The target is a bacterial ketosteroid isomerase-like protein.

Target sequence: MPERSRVDAFVATVVSGDHVKAITDFYHENASMQEPGKEPRRGRDLLENHEQNTLDRLERMYTHPARAVLIDGDNVVIQWVFDATAKDGVTRRLEELALQRWQGDRIIEERFFYDTASAWTVVQP

Starting nanobody, numbered sequentially along the chain: QLQLVESGGGLVQAGGSMRLSCAASRNTPNYVMGWHRQAPGKQRELVAKISLDRTDYADSVKGRFTISRDNTKNTVYLQMNSLKVEDTAVYYCAAEEVIGDDSYWGQGTQVTVSS

Predicted structure:
């Protein structure tokens, strides 16, 4: 099971805006991420590239402090809120749960849960 | 999960006009909606795109084509005026996530411009 301090370091890295670094430092080489209704993306290099491509489409990403961090054995649940400002100047918000399975001090499997019909809703009209 | 259904294609004389429609299965505020086209033997190219308050056009259609949106019908339109034979192509509606990199595509509708 991961140490609480290790999970806290992961959360801090994401909150600081270092999303790709969080993947590099906290995910196993074979780790997977899965969006609702999609096939998992597998492999840390693929995850890093996907995250970088997402960030490249943005003017700004703001990660709110985690609304919840729950640890039970190897399982971690984080409630995230992200505000992303795209190059159209519009800020959109995603609230999601990340269910992570840790293997030692790195994440091996992550699934995201959110309402896909209302994902990335416009804020601050 | 997002479905796009195109309509409005067909045969038209050069210099004529045609309007394409793309009905989305739900509201799409988190997508850039757009039209792409593929002529025989060519690569698919962007024609026009629209997000909440911004539009963009390929140089080859600027001034002749207009993209618009009716959010009450979840529908995006492409008004094509002053059509040329070189506009002949299969036109595809696309929805591309603003934040992510996933996309959804319609089945395509043929537009044929005869001289």
């Amino acid at each position: 099971m991961p140490e609480r301090s290790r999970v806290d370091a992961f959360v801090a890295t994401v909150v600081s805006g270092d999303h790709v670094k969080a993947i590099t430092d906290f995910y196993h080489e074979n780790a997977s991420m899965q969006e609702p209704g999609k096939e998992p993306r597998r492999g840390r290099d693929l995850l890093e590239n996907h995250e970088q491509n997402t960030l490249d489409r943005l003017e700004r990403m703001y990660t709110h402090p985690a609304r919840a961090v729950l640890i039970d054995g190897d399982n971690v649940v984080i409630q995230w809120v992200f505000d992303a400002t795209a190059k159209d100047g519009v800020t959109r918000r995603l609230e999601e749960l990340a269910l992570q399975r840790w293997q030692g001090d790195r994440i091996i499997e992550e699934r995201f849960f959110y309402d896909t019909a209302s994902a990335w809703t416009v804020v601050q009209p | 999960q997002l479905q796009l259904v195109e309509s409005g294609g067909g045969l038209v004389q050069a210099g004529g006009s045609m309007r394409l429609s793309c009905a989305a299965s739900r509201n799409t505020p988190n997508y850039v909606m757009g039209w792409h086209r593929q002529a025989p033997g060519k690569q698919r190219e962007l024609v026009a795109k629209i997000s909440l308050d911004r539009t963009d056009y390929a140089d080859s259609v600027k001034g002749r084509f207009t993209i618009s949106r009716d959010n009450t019908k979840n529908t995006v339109y492409l008004q094509m005026n002053s059509l040329k034979v070189e506009d002949t192509a299969v036109y595809y509606c696309a929805a591309e996530e603003v934040i992510g990199d996933d996309s959804y595509w319609g089945q395509g509708t043929q537009v044929t411009v005869s001289s």

All structures and outcomes here are computed predictions, not laboratory measurements.

## Trial 1: V98G

V98G, in the binder's CDR3, ranks far worse than the starting design. V98 rests against target R92, and with glycine the binder has no reliable placement. The valine side chain probably helps seat the loop.

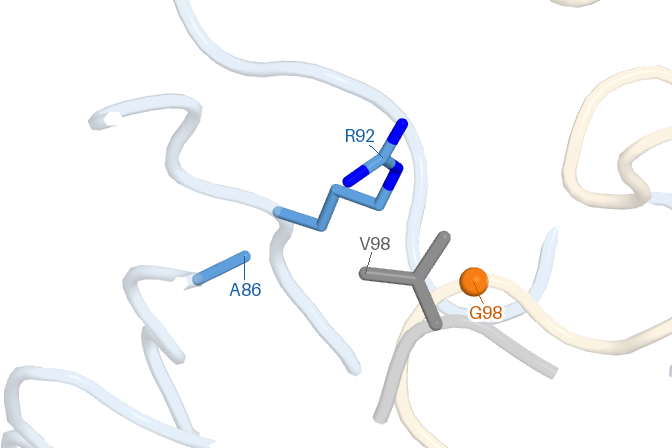
V98G near target A86 and R92, with the old side chain gray, the new one orange and target residues blue. The close-ups each come from a single predicted structure, whose polar contacts are dashed; the text goes by what most predictions agree on, which may be fewer bonds.

## Trial 2: I99G

One residue along, I99G is predicted to diminish binding sharply. I99 lies against a hydrophobic patch formed by target L58, A84 and W120. Glycine has no side chain to cover that surface, which may be why no convincing complex emerges.

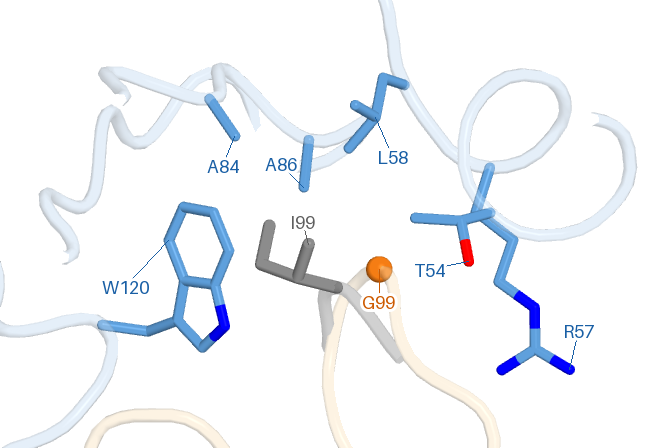
I99G overlaid on the parent's pose, near target L58, A84 and W120.

## Trial 3: L52Y/R54N

With L52Y/R54N in CDR2, the modelled interface improves. Tyrosine keeps leucine's contact with target V90, while position 54 shifts its hydrogen bond from the target backbone at K87 to that at D88. Binder S51 also gains a hydrogen bond to D88, and binder N30 loses one to target A119. CDR2 may now fit this stretch more closely, though neither edit can be credited alone. The variant becomes the parent.

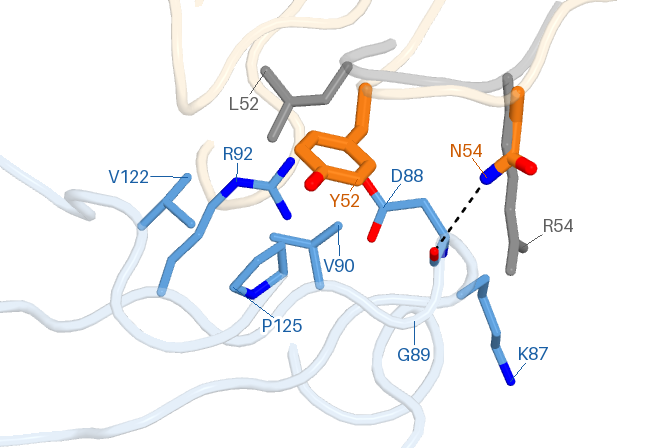
L52Y/R54N beside target K87, D88 and V90.

## Trial 4: S51T/N54I

S51T/N54I, also in CDR2, underperforms in silico. Both hydrogen bonds to target D88 disappear: T51 merely leans on it and I54 grazes it. Binder D101 also loses its bond to target H50. Added nonpolar bulk seems a poor exchange for polar contacts around an aspartate.

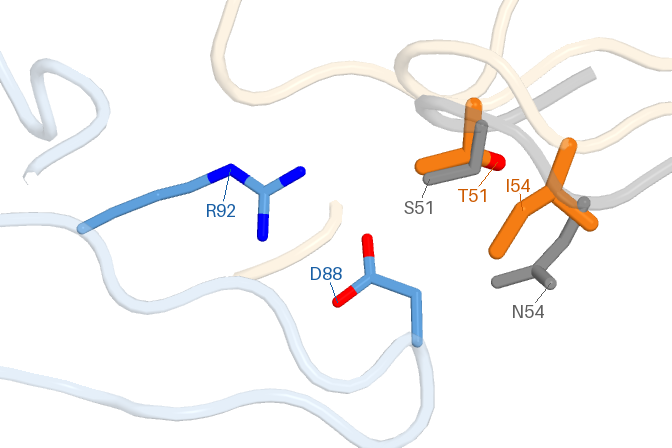
S51T/N54I with target D88 and R92.

## Trial 5: S51Y

S51Y ranks far below the parent. Serine hydrogen-bonds to target D88, whereas the tyrosine variant cannot be placed with confidence. Both carry a hydroxyl, so the ring's size is the likely problem.

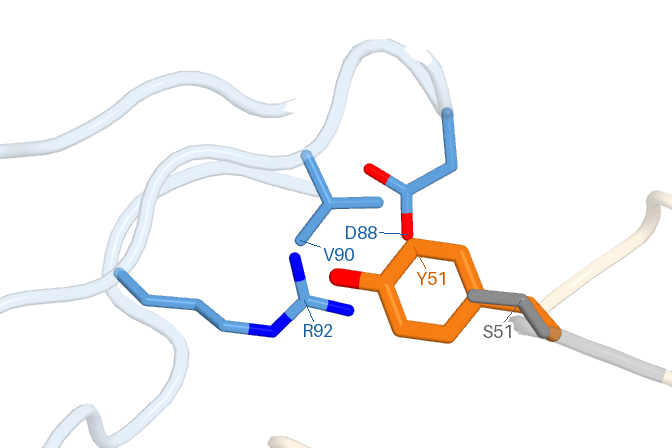
S51Y superimposed on the parent's pose, near target D88, V90 and R92.

## Trial 6: V98R

Back in CDR3, V98R is expected to hurt badly. Valine's contact with target R92 gives way to an uncertain binding mode. A long, positive side chain beside another arginine plausibly brings both crowding and repulsion.

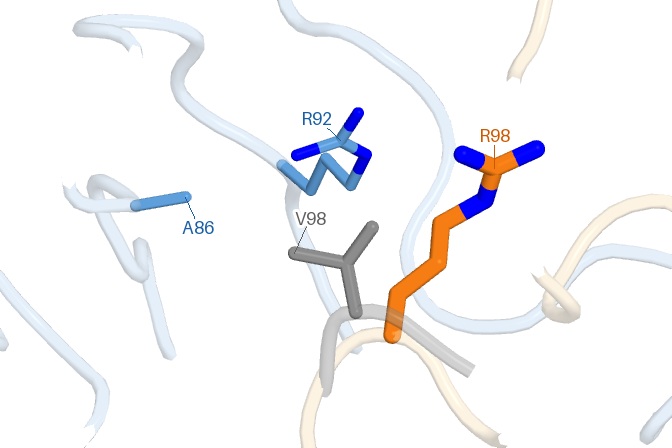
V98R next to target A86 and R92.

## Trial 7: I99R

The modelled interface deteriorates severely with I99R. In the parent, I99 touches target L58, A84, R92 and W120; the variant has no dependable pose. This largely nonpolar site probably cannot accommodate a buried positive charge.

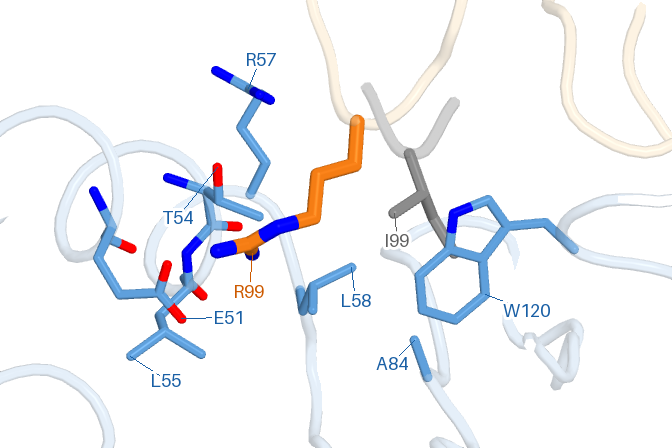
I99R laid over the parent's pose, among target R57, L58, A84 and W120.

## Trial 8: V98E

V98E ranks far worse. Glutamate could in principle form a salt bridge with target R92, which valine contacts, yet no credible complex is predicted. Alongside glycine and arginine, this suggests that compact nonpolar contact matters more here than charge.

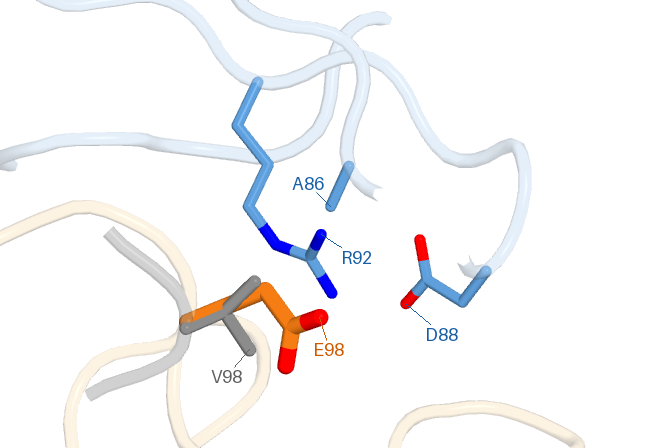
V98E near target A86, D88 and R92.

## Trial 9: S51L

In CDR2, S51L is predicted to diminish binding. Leucine touches target D88 but cannot reproduce serine's hydrogen bond, and binder N54 loses its bond to the D88 backbone. New links from binder I99 and D101 to target R57 and R41, respectively, apparently do not compensate. Position 51 seems to suit a small polar residue.

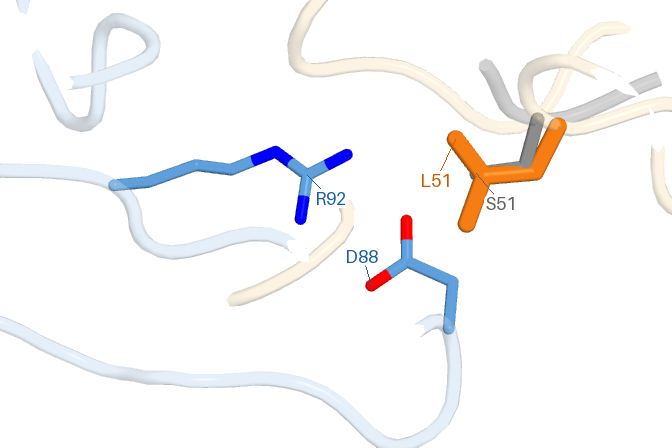
S51L beside target D88 and R92.

## Trial 10: R26S/P29K

The CDR1 pair R26S/P29K ranks about level with the parent and is not kept. S26 gives up arginine's contact with target A117, while K29 retains the backbone hydrogen bond to target R92. Binder N30 gains hydrogen bonds to target R92 and A119, and binder E97 a salt bridge to target K38. Gains and losses may cancel, or simply matter little.

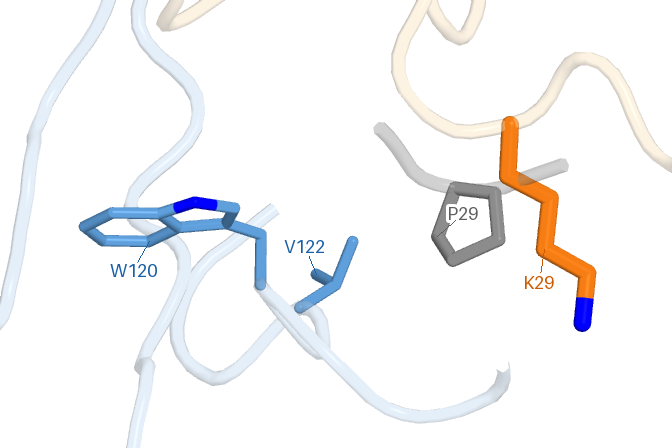
P29K with target W120 and V122.

## Trial 11: V98E/G100Q

V98E/G100Q, in CDR3, underperforms heavily in silico. The parent's V98 meets target R92 and its G100 brushes target R57, but the variant finds no clear placement. V98E alone is already very damaging, so glutamine offers no rescue and its own effect is unknown.

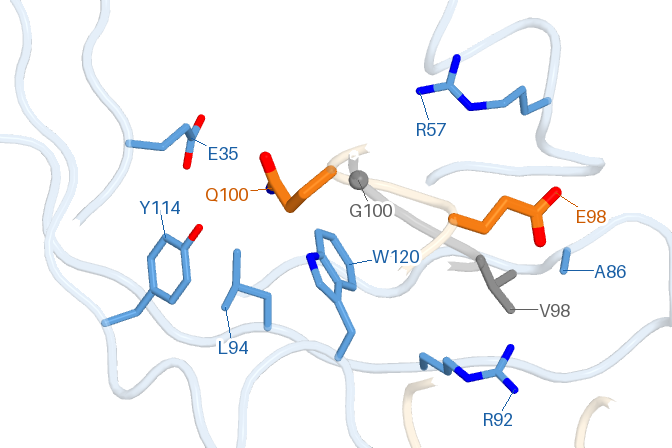
V98E/G100Q among target R57, A86, R92 and W120.

## Trial 12: N30V/Y52W

N30V/Y52W, spanning CDR1 and CDR2, is expected to weaken binding greatly. N30 normally lies against target W120, and Y52 against target V90; the new pose is too uncertain to interpret. Branching at 30 or a larger ring at 52 could disturb the fit, but the effects cannot be separated.

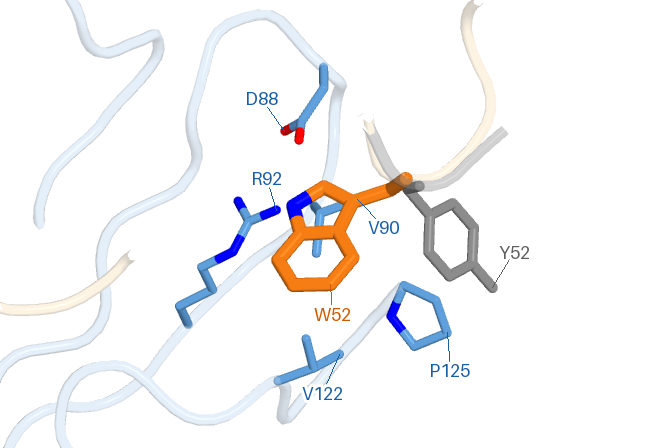
Y52W overlaid on the parent's pose, near target V90, V122 and P125.

## Trial 13: P29D

P29D, in CDR1, is predicted to boost binding. The backbone hydrogen bond to target R92 persists, and aspartate adds contact with target V122. Lysine brings no net gain here when paired with R26S, so the benefit may come from aspartate itself more than from removing proline. The edit is carried forward.

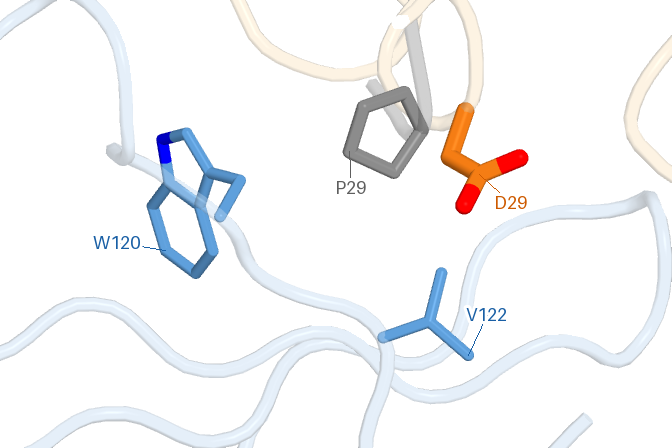
P29D beside target W120 and V122.

## Trial 14: R26Q

R26Q leaves the ranking essentially unchanged, and the parent stays. Glutamine maintains the CDR1 contact with target A117 and hydrogen-bonds to the backbone of target T116. The positive charge at 26 appears dispensable.

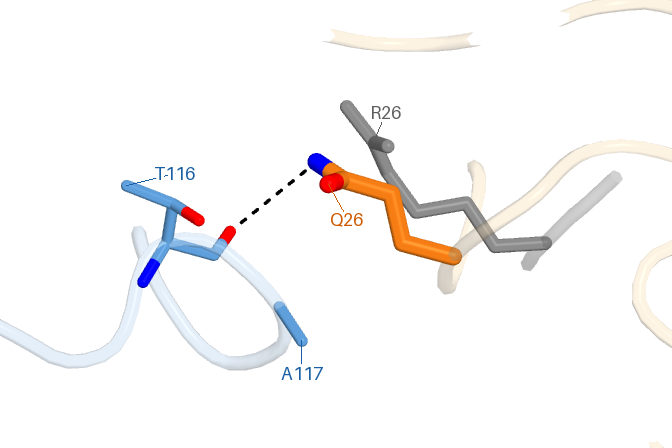
R26Q next to target T116 and A117.

## Trial 15: D53T

D53T, in CDR2, outperforms the parent in silico and is adopted. Aspartate has no consistent target partner, and threonine only skims target D88 and V90. Meanwhile, binder I99 loses contact with target L58, and binder D101 its bond to target H50. These contacts do not explain the gain, although removing a negative charge near D88 may relieve repulsion.

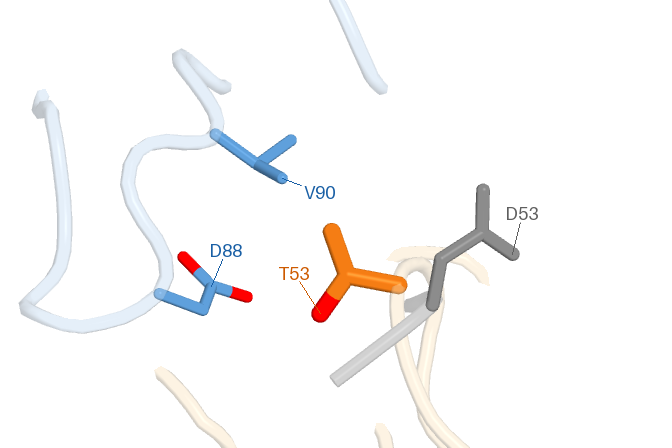
D53T near target D88 and V90.

## Trial 16: Y52K

With Y52K, the modelled interface deteriorates sharply. Tyrosine spans target V90 and V122, whereas lysine keeps only V90. Binder D29 also loses its contact with target T121 and its hydrogen bond to V122, and new hydrogen bonds elsewhere do not offset the damage. The ring probably covers the two valines better than a flexible, charged chain can.

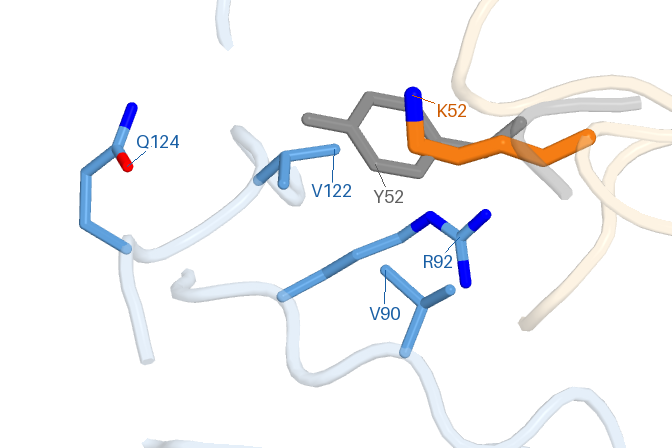
Y52K with target V90, R92 and V122.

## Trial 17: N30L/V98W

N30L/V98W, in CDR1 and CDR3, ranks far worse. L30 keeps target W120 but loses R92, while W98 reaches target L58, A86 and W120 in addition to R92. Binder D29 loses its backbone bond to R92, and binder R26 parts from target A117. The bulkier pair may gain local contact at the cost of displacing CDR1.

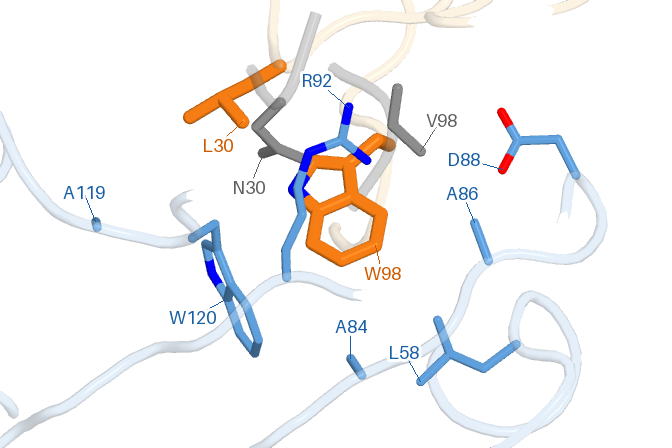
N30L/V98W among target L58, A86, R92 and W120.

## Trial 18: N30Q

N30Q is expected to hurt binding. Asparagine sits against target R92 and W120; the longer glutamine instead hydrogen-bonds to the target backbone at A117 and A119. CDR2 regains bonds to target D88, but binder D29 loses its contact with target T121 and its bond to V122. The shorter amide seems to position CDR1 better.

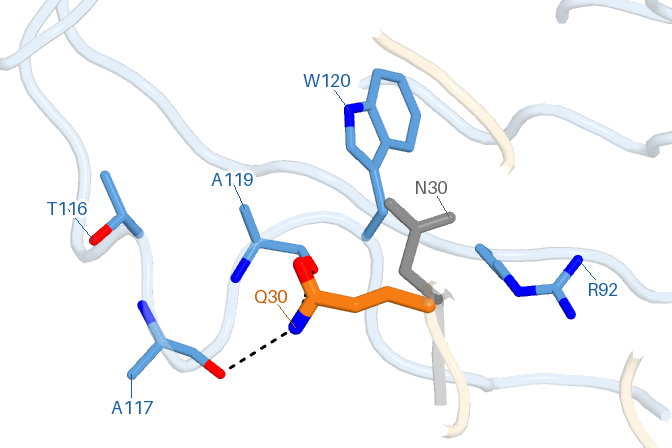
N30Q near target R92, A117, A119 and W120.

## Trial 19: T53I/D102Y

T53I/D102Y, in CDR2 and CDR3, ranks worse than the parent. I53 makes only glancing contact with target D88. Y102 trades the salt bridge to target K38 for contact with K38, Y114 and T116 and a hydrogen bond to the backbone of target P36. Binder D29 also separates from target T121 and V122. The lost charge pair is a plausible cause, but neither edit is tested alone.

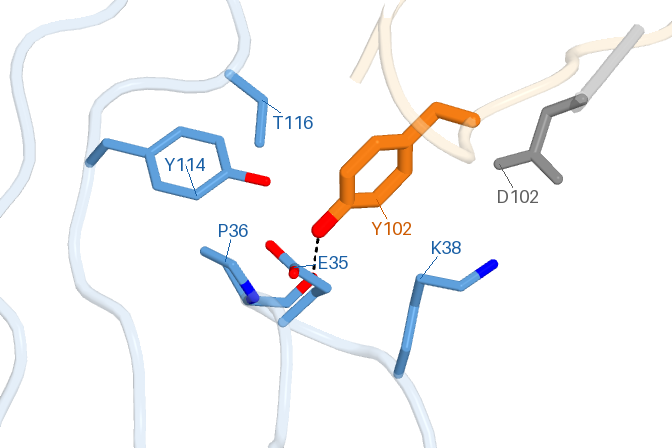
D102Y beside target P36, K38, Y114 and T116.

## What the target wants

The best design is the trial 15 variant, which carries P29D/L52Y/D53T/R54N. It ranks far better than the start, and its interface is predicted with confidence.

Final sequence: QLQLVESGGGLVQAGGSMRLSCAASRNTDNYVMGWHRQAPGKQRELVAKISYTNTDYADSVKGRFTISRDNTKNTVYLQMNSLKVEDTAVYYCAAEEVIGDDSYWGQGTQVTVSS

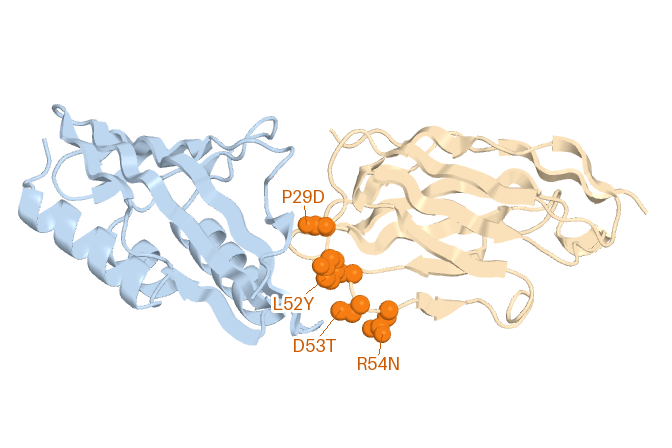
The final complex, with the target pale blue, the binder pale orange and side chains that differ from the start as orange spheres.

The predictions favor an interface centered on target R92 and W120, with aliphatic side chains at binder V98 and I99. Glycine and every charged replacement tried at these positions rank far worse. In CDR1, they favor the short amide of N30 against the same target pair, and D29 reaching target T121 and V122.

In CDR2, the preferred pattern is a small polar S51, an aromatic Y52 across target V90 and V122, and neutral threonine over aspartate at 53. Binder N54 and the salt bridge from binder D102 to target K38 are reasonable to keep, though their support comes only from paired edits. Binder position 26 looks tolerant.

The modelled results argue against enlarging binder positions 30, 51 or 98, or replacing the ring at 52 with lysine. They also caution against judging an edit by its new contacts alone, since several lower-ranked variants gain some while loosening the hold of binder D29 on the target.